# Side-chain swaps in a minibinder against a NIPSNAP protein

A valine sits on a helix of the target, a NIPSNAP protein from Alphaproteobacteria, offering a small hydrophobic surface amid lysine, arginine and glutamate side chains. A 63-residue minibinder meets this site mainly through its first and third helices.

Target sequence: MSGYVYLAHLSIPRDMEDAFNALYDSGYVPNLLQVPGVRACRRFKLEWSDSEMPEYLAFYEVDSPDVPKSAAWKEASVRCGWAEKIRPHLTTRRHGLFRELSQAESEAASAIPPGT

Starting binder: QSIGERQAELERRLVAMIDEFDVPPKQARRYKRELTGRIYAGEITSFDQLLKLLLAAMEKDAQ

Predicted starting complex, target first:
């Protein structure tokens, strides 16, 4: 079964970072981990980039592309107060859902000559 | 907490959720009007109740 990852790339002003990280770790992530189809979440802070990139990444392993759109996800996402306390202060919000490439798909892609 | 304070808090949270869920502008105006009216009429008295009603409206419009 192919896996999926859901990424949230976020930026927030420096004076809000402590509140952002605290609510993320104490409320938002624990609540989302209870959503059917959410397998894991890890969060990262940017160490370096060769271009502009949001400083924070939330990385979710999910069972299907529909999990982040589900009613259960929406319900869990607002219970900790994120929408009131953090969302208004975010300066960048970018989300993406990615499908993990299978072994067969990766092998087929590797058969294409370099430069493709 | 007074009834008025609870109603104002519920309205504030409704607006925040509509923004969080990226509700399209036309639907957002309709949800705000209808659900705010029900909050102040005393028909919606808890966050759980408000959340369920908002999600139900969004599901219906997605069909």
């Amino acid at each position: 079964m192919s896996g999926y990852v859901y990424l949230a790339h976020l930026s927030i002003p420096r004076d809000m970072e402590d509140a952002f990280n605290a609510l993320y770790d104490s409320g938002y992530v624990p609540n989302l981990l209870q959503v059917p189809g959410v397998r894991a979440c890890r969060r990262f802070k940017l160490e370096w980039s060769d271009s502009e990139m949001p400083e924070y990444l939330a990385f979710y392993e999910v069972d299907s592309p529909d999990v982040p759109k589900s009613a259960a996800w929406k319900e869990a996402s607002v219970r900790c107060g994120w929408a009131e306390k953090i969302r208004p202060h975010l300066t960048t919000r970018r989300h993406g859902l990615f499908r993990e490439l299978s072994q067969a798909e990766s092998e087929a892609a590797s058969a294409i000559p370099p430069g493709t | 907490q007074s009834i008025g304070e609870r109603q104002a808090e519920l309205e504030r949270r409704l607006v925040a959720m509509i923004d969080e869920f990226d509700v399209p502008p036309k639907q957002a105006r309709r949800y705000k009007r209808e659900l705010t009216g029900r909050i102040y009429a005393g028909e919606i008295t808890s966050f759980d109740q408000l959340l369920k009603l908002l999600l139900a409206a969004m599901e219906k419009d997605a069909q």

Every structure and outcome here is computed, so each verdict reflects a predicted interface and not a laboratory measurement. Each step changes the parent, meaning the best design so far, and is compared with it. All swaps are in the binder.

## Step 1: M17F/E20Y

Problem: On binder helix 1, Met17 rests against the target's Val78, while Glu20 touches target Ala83 and forms a salt bridge with Arg87. What happens if both become aromatic?

Solution: Computed binding goes down sharply, and the parent stays. The binder has no reliable placement. Added bulk or the lost charge could be responsible, but this step cannot separate them.

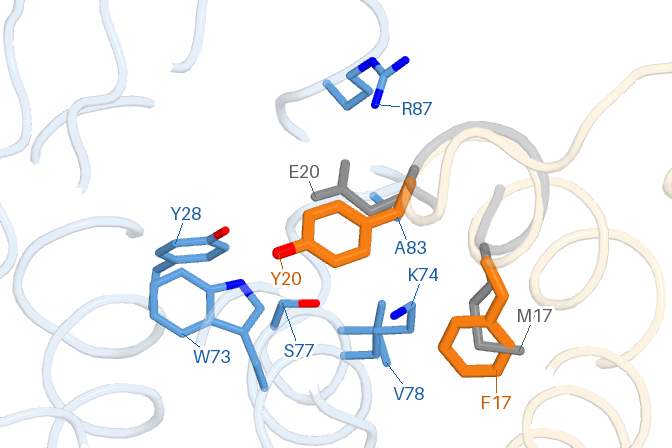
M17F/E20Y laid onto the parent's pose near target Val78, Ala83 and Arg87, with old side chains gray, new ones orange and target residues blue. The close-ups each come from a single predicted structure, whose polar contacts are dashed; the text follows the consensus of the predictions, so the two can differ.

## Step 2: L55P

Problem: Leu55, on binder helix 3, lies against target Lys74 and Glu75. How does proline fare there?

Solution: The swap is expected to reduce affinity greatly and is dropped. No dependable complex emerges. Proline lacks the backbone NH needed for helical hydrogen bonding, so it probably distorts helix 3.

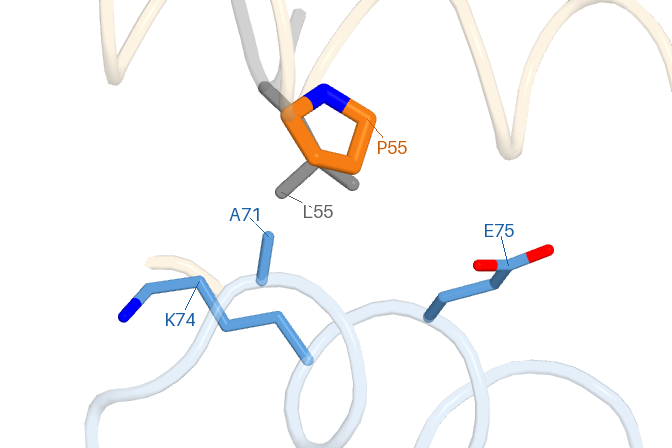
L55P beside target Ala71, Lys74 and Glu75.

## Step 3: E20D

Problem: The binder's Glu20 contacts target Ala83 and pairs with Arg87. What follows from shortening it by one carbon?

Solution: The modelled interaction gets stronger, and E20D joins the parent. Asp20 keeps both contacts, nestles against Arg87, and adds a salt bridge and a backbone hydrogen bond with target Arg93. The shorter acid seems to fit this basic patch more closely.

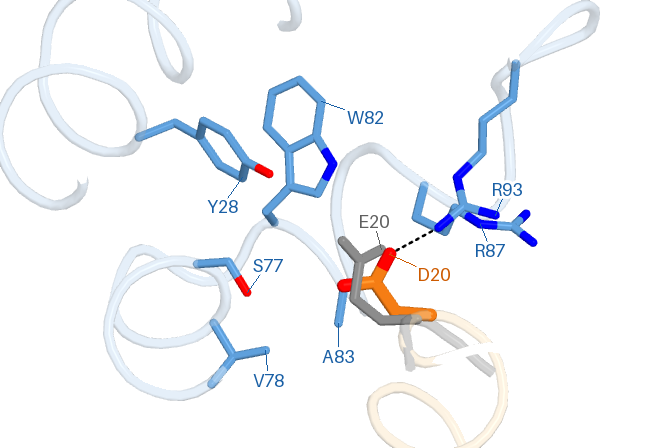
E20D with target Ala83, Arg87 and Arg93.

## Step 4: M17F

Problem: With Asp20 in place, what does phenylalanine alone do at binder position 17, where methionine touches target Val78?

Solution: Computed binding falls steeply, so Met17 remains. The variant cannot be placed with confidence. The binder's Phe47 already touches Val78, and a second rigid ring may crowd it.

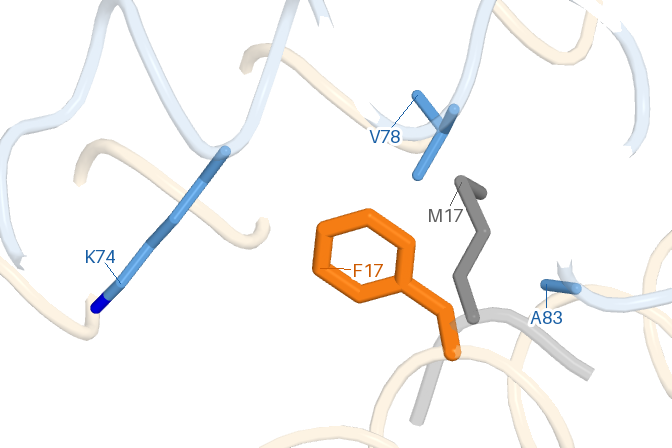
M17F near target Lys74, Val78 and Ala83.

## Step 5: L51H

Problem: Leu51, on binder helix 3, sits against target Glu75 and Val78. What is the effect of histidine?

Solution: The modelled interaction gets much weaker, and leucine stays. There is no trustworthy structure to inspect, but a flat, polar ring is probably a poor substitute for leucine against valine.

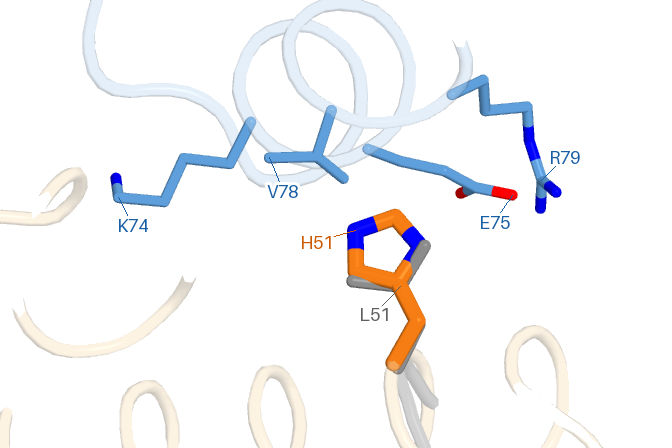
L51H overlaid on the parent's pose, with target Glu75, Val78 and Arg79.

## Step 6: F47M

Problem: Phe47, also on binder helix 3, leans on target Val78. How does methionine, another hydrophobic residue, compare?

Solution: A large drop in computed binding rules it out. The binder's position becomes uncertain. With methionine at both 17 and 47, Val78 may lack a broad, firm surface to rest on.

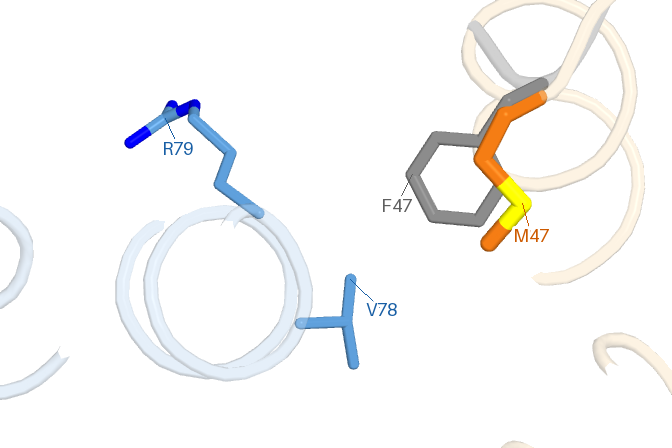
F47M next to target Val78 and Arg79.

## Step 7: D20T/L51Y

Problem: The binder's Asp20 engages target Ala83, Arg87 and Arg93, and its Leu51 meets Glu75 and Val78. What do threonine and tyrosine do in their places?

Solution: Together they are expected to reduce affinity severely, and neither is kept. No clear binding mode appears. Threonine gives up the charge and tyrosine adds bulk, and either could matter.

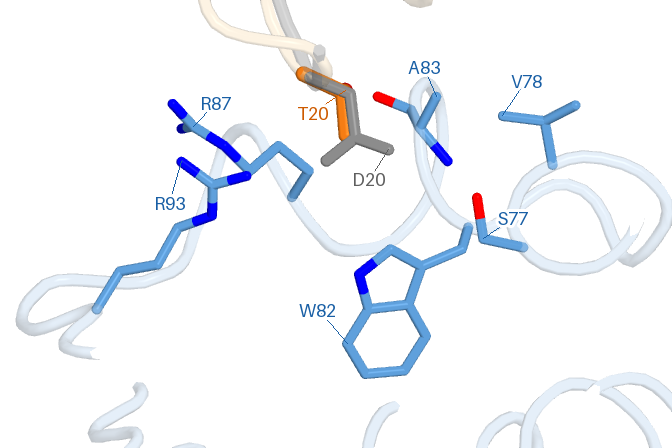
D20T laid onto the parent's pose beside target Ala83, Arg87 and Arg93.

## Step 8: R13Q

Problem: Arg13, on binder helix 1, lies against target Glu84 and forms a salt bridge with it. Which way does neutral glutamine move the prediction?

Solution: Computed binding goes up, and the parent now carries R13Q/E20D. Gln13 still touches Glu84 without the salt bridge, and binder Asp20 loses its salt bridge to target Arg93. These contacts do not explain the gain.

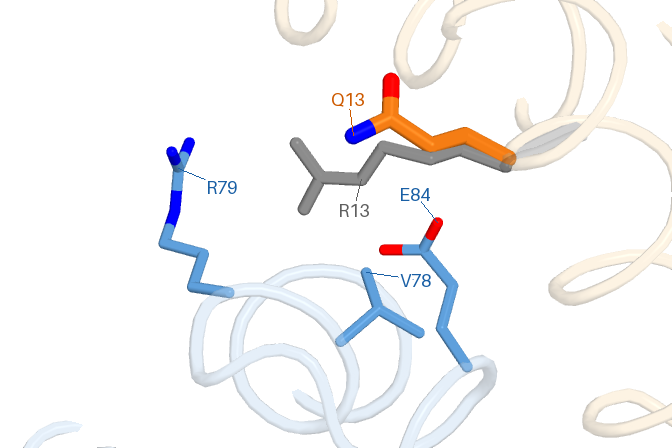
R13Q with target Val78, Arg79 and Glu84.

## Step 9: R12E/L51R

Problem: Arg12, on binder helix 1, has no lasting contact with the target, whereas Leu51 touches target Glu75 and Val78. What if the first reverses its charge and the second gains one?

Solution: The modelled interaction becomes far weaker, leaving the parent unchanged. No convincing arrangement is found. Losing leucine beside Val78 is a plausible cause, though R12E may contribute.

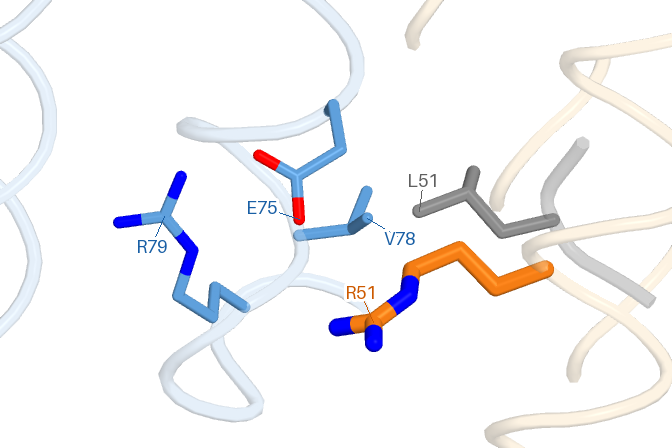
L51R near target Glu75, Val78 and Arg79.

## Step 10: M17F

Problem: The binder's Met17 still contacts target Val78. How does phenylalanine fare now that the parent has Gln13?

Solution: Once more computed binding goes far down, and the swap is discarded. The complex is again ill defined, consistent with crowding between Phe17 and Phe47 in the binder.

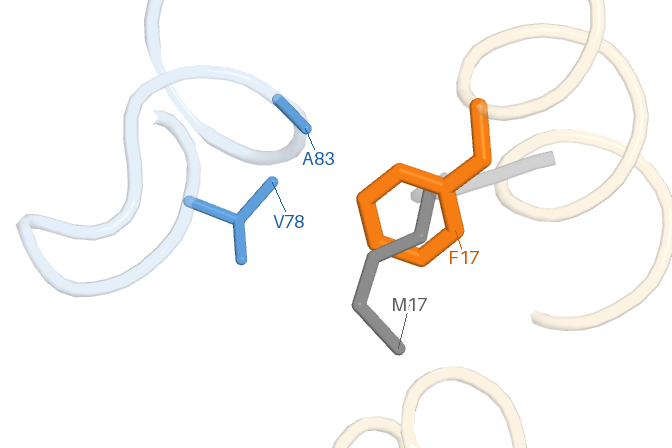
M17F beside target Val78 and Ala83.

## Step 11: F47R

Problem: What happens when the binder's Phe47, resting on target Val78, becomes arginine?

Solution: This swap is expected to reduce affinity greatly, so Phe47 stays. The binder finds no settled position. As in step 6, removing the ring may leave Met17 unable to cover Val78 adequately.

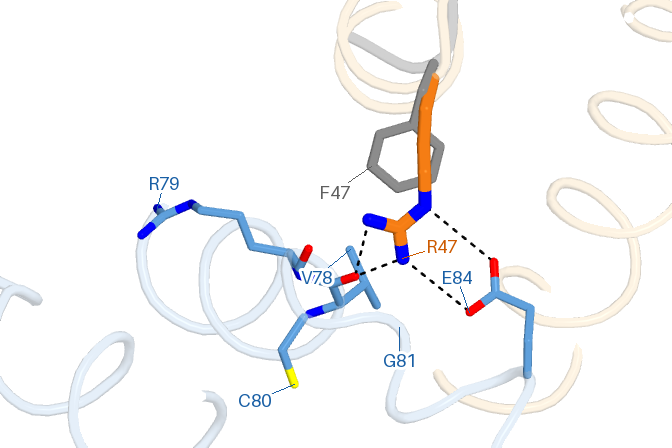
F47R with target Val78, Arg79 and Glu84.

## Step 12: Q13H

Problem: The binder's Gln13 lies against target Glu84. What does histidine change?

Solution: The modelled interaction gets much weaker, and glutamine is retained. His13 still touches Glu84, so the contacts leave the loss unexplained.

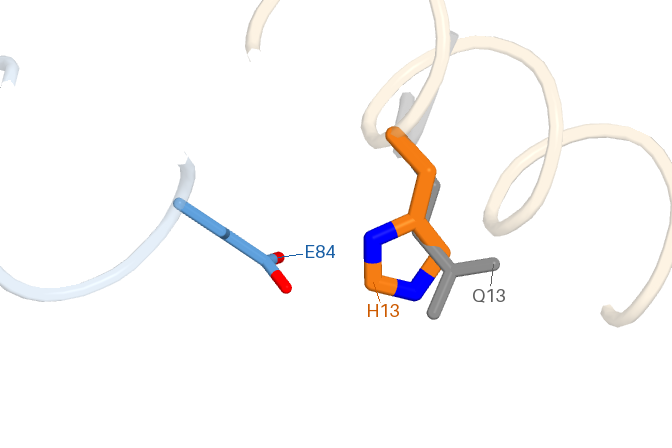
Q13H next to target Glu84.

## Step 13: A16Q/D20S

Problem: On binder helix 1, Ala16 fits against target Ala83 and Glu84. Asp20 touches target Ala83 and Arg87 and has a backbone hydrogen bond with Arg93. What results from glutamine at 16 and serine at 20?

Solution: Computed binding drops heavily, and both swaps are set aside. No reliable contacts can be read. Glutamine may be too large for alanine's niche, or the target's arginines may need the acid.

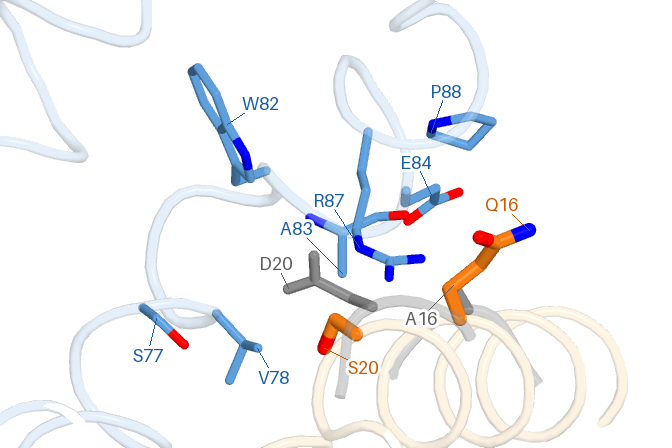
A16Q/D20S near target Ala83, Glu84 and Arg87.

## Step 14: Q13Y/F21M

Problem: The binder's Gln13 meets target Glu84, and Phe21, further along helix 1, covers target Lys74 and Val78. How do tyrosine and methionine compare?

Solution: The pair is expected to reduce affinity by a wide margin, so the parent stands. The docking is uncertain. A ring at 13 may fit badly, as step 12 suggests, but losing the ring at 21 could matter as much.

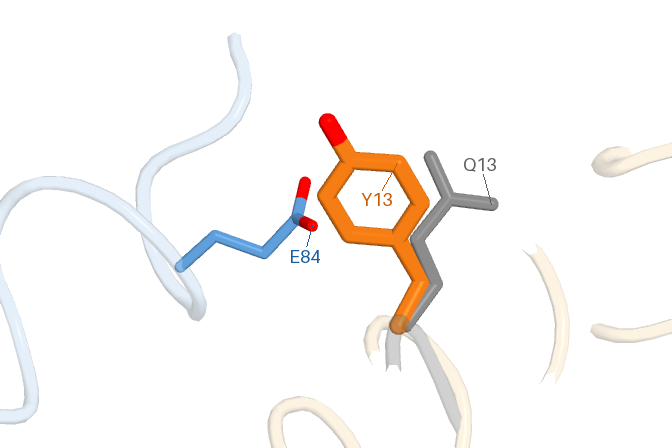
Q13Y overlaid on the parent's pose at target Glu84.

## Step 15: R12L/L55F

Problem: The binder's Arg12 has no regular partner on the target, while its Leu55 contacts Lys74 and Glu75. What do leucine at 12 and phenylalanine at 55 bring?

Solution: They give a far weaker modelled interaction and are not carried forward. No firm placement results. Phenylalanine may be too bulky here, or Arg12 may support the binder's own fold.

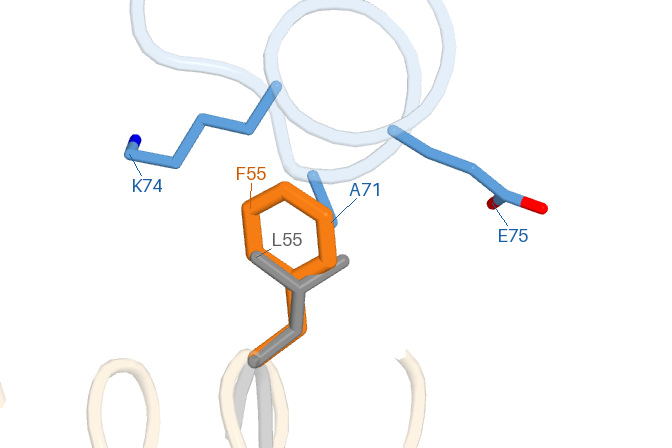
L55F laid onto the parent's pose near target Ala71, Lys74 and Glu75.

## Step 16: M17F/F47R

Problem: The binder's Met17 and Phe47 both touch target Val78. What happens when the swaps of steps 10 and 11 are combined?

Solution: The combination is expected to enhance affinity greatly and becomes the parent. Phe17 covers target Val78 and Ala83, while Arg47 hydrogen-bonds to the Val78 backbone and forms a salt bridge with Glu84. Binder Gln13 gains a hydrogen bond to Glu84, and binder Asp48 loses a salt bridge with target Arg79.

Each swap alone sharply lowers computed binding in the same parent, so the gain belongs to the pair. Probably Phe17 takes over the ring's job at Val78, while flexible Arg47 makes room for it and adds polar contacts.

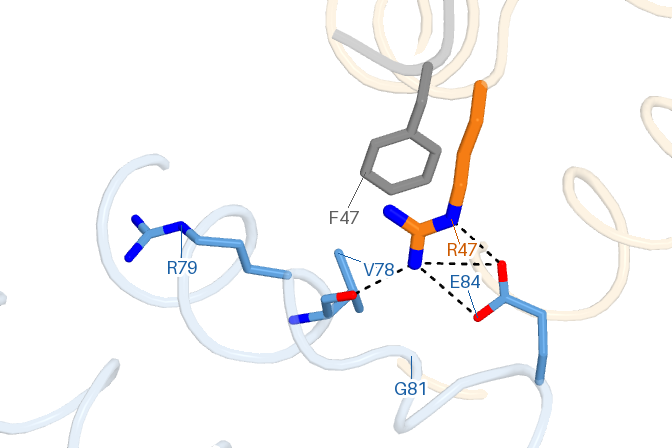
F47R with target Val78, Arg79, Gly81 and Glu84.

## Step 17: Q13Y/F17R

Problem: The binder's Gln13 hydrogen-bonds to target Glu84, and its Phe17 lies over Val78 and Ala83. What is the effect of tyrosine at 13 and arginine at 17?

Solution: Computed binding goes down drastically, and the parent is kept. No credible complex is predicted. The likely costs, not separated here, are glutamine's hydrogen bond and a charge placed against a nonpolar patch.

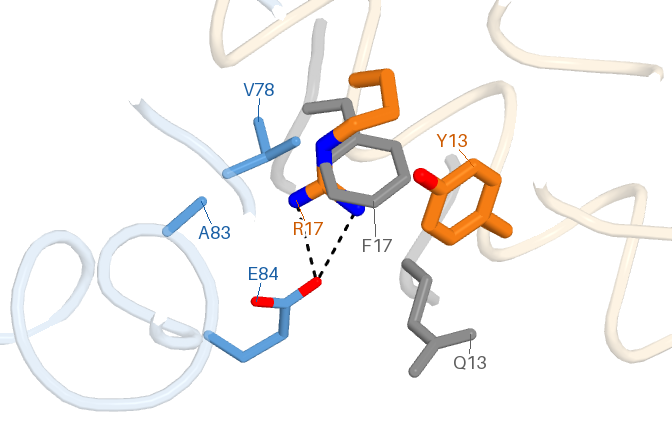
Q13Y/F17R beside target Val78, Ala83 and Glu84.

## The resulting design

The best design comes from step 16 and carries R13Q/M17F/E20D/F47R. Its modelled interaction is far stronger than that of the starting binder, and its interface is predicted with confidence.

Final binder: QSIGERQAELERQLVAFIDDFDVPPKQARRYKRELTGRIYAGEITSRDQLLKLLLAAMEKDAQ

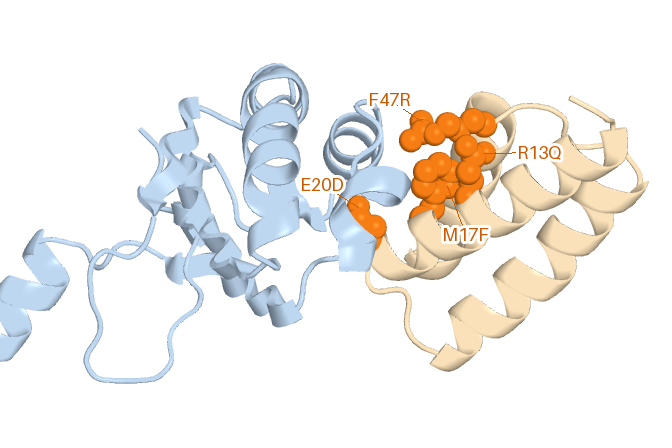
The whole final complex, with the target pale blue, the binder pale orange and side chains that differ from the start as orange spheres.

## What this target wants from a binder

The predictions favor hydrophobic cover for target Val78, supplied by binder Phe17, Phe21 and Leu51, with Leu55 and Met58 continuing along target Lys74. Binder positions 17 and 47 are best chosen together: every favored design has exactly one phenylalanine between them, and the best pairing tried is Phe17 with Arg47.

Around this core, the predictions favor polar partners: binder Gln13 and Arg47 for target Glu84, and a short acid at 20, flanked by Asp19 and Asp22, for target Arg87 and Arg93.

They disfavor proline at binder position 55 and histidine at 13 or 51. Enlarging Ala16 or Leu55, neutralizing Asp20 and replacing Phe21 also look risky, although that evidence comes only from paired swaps.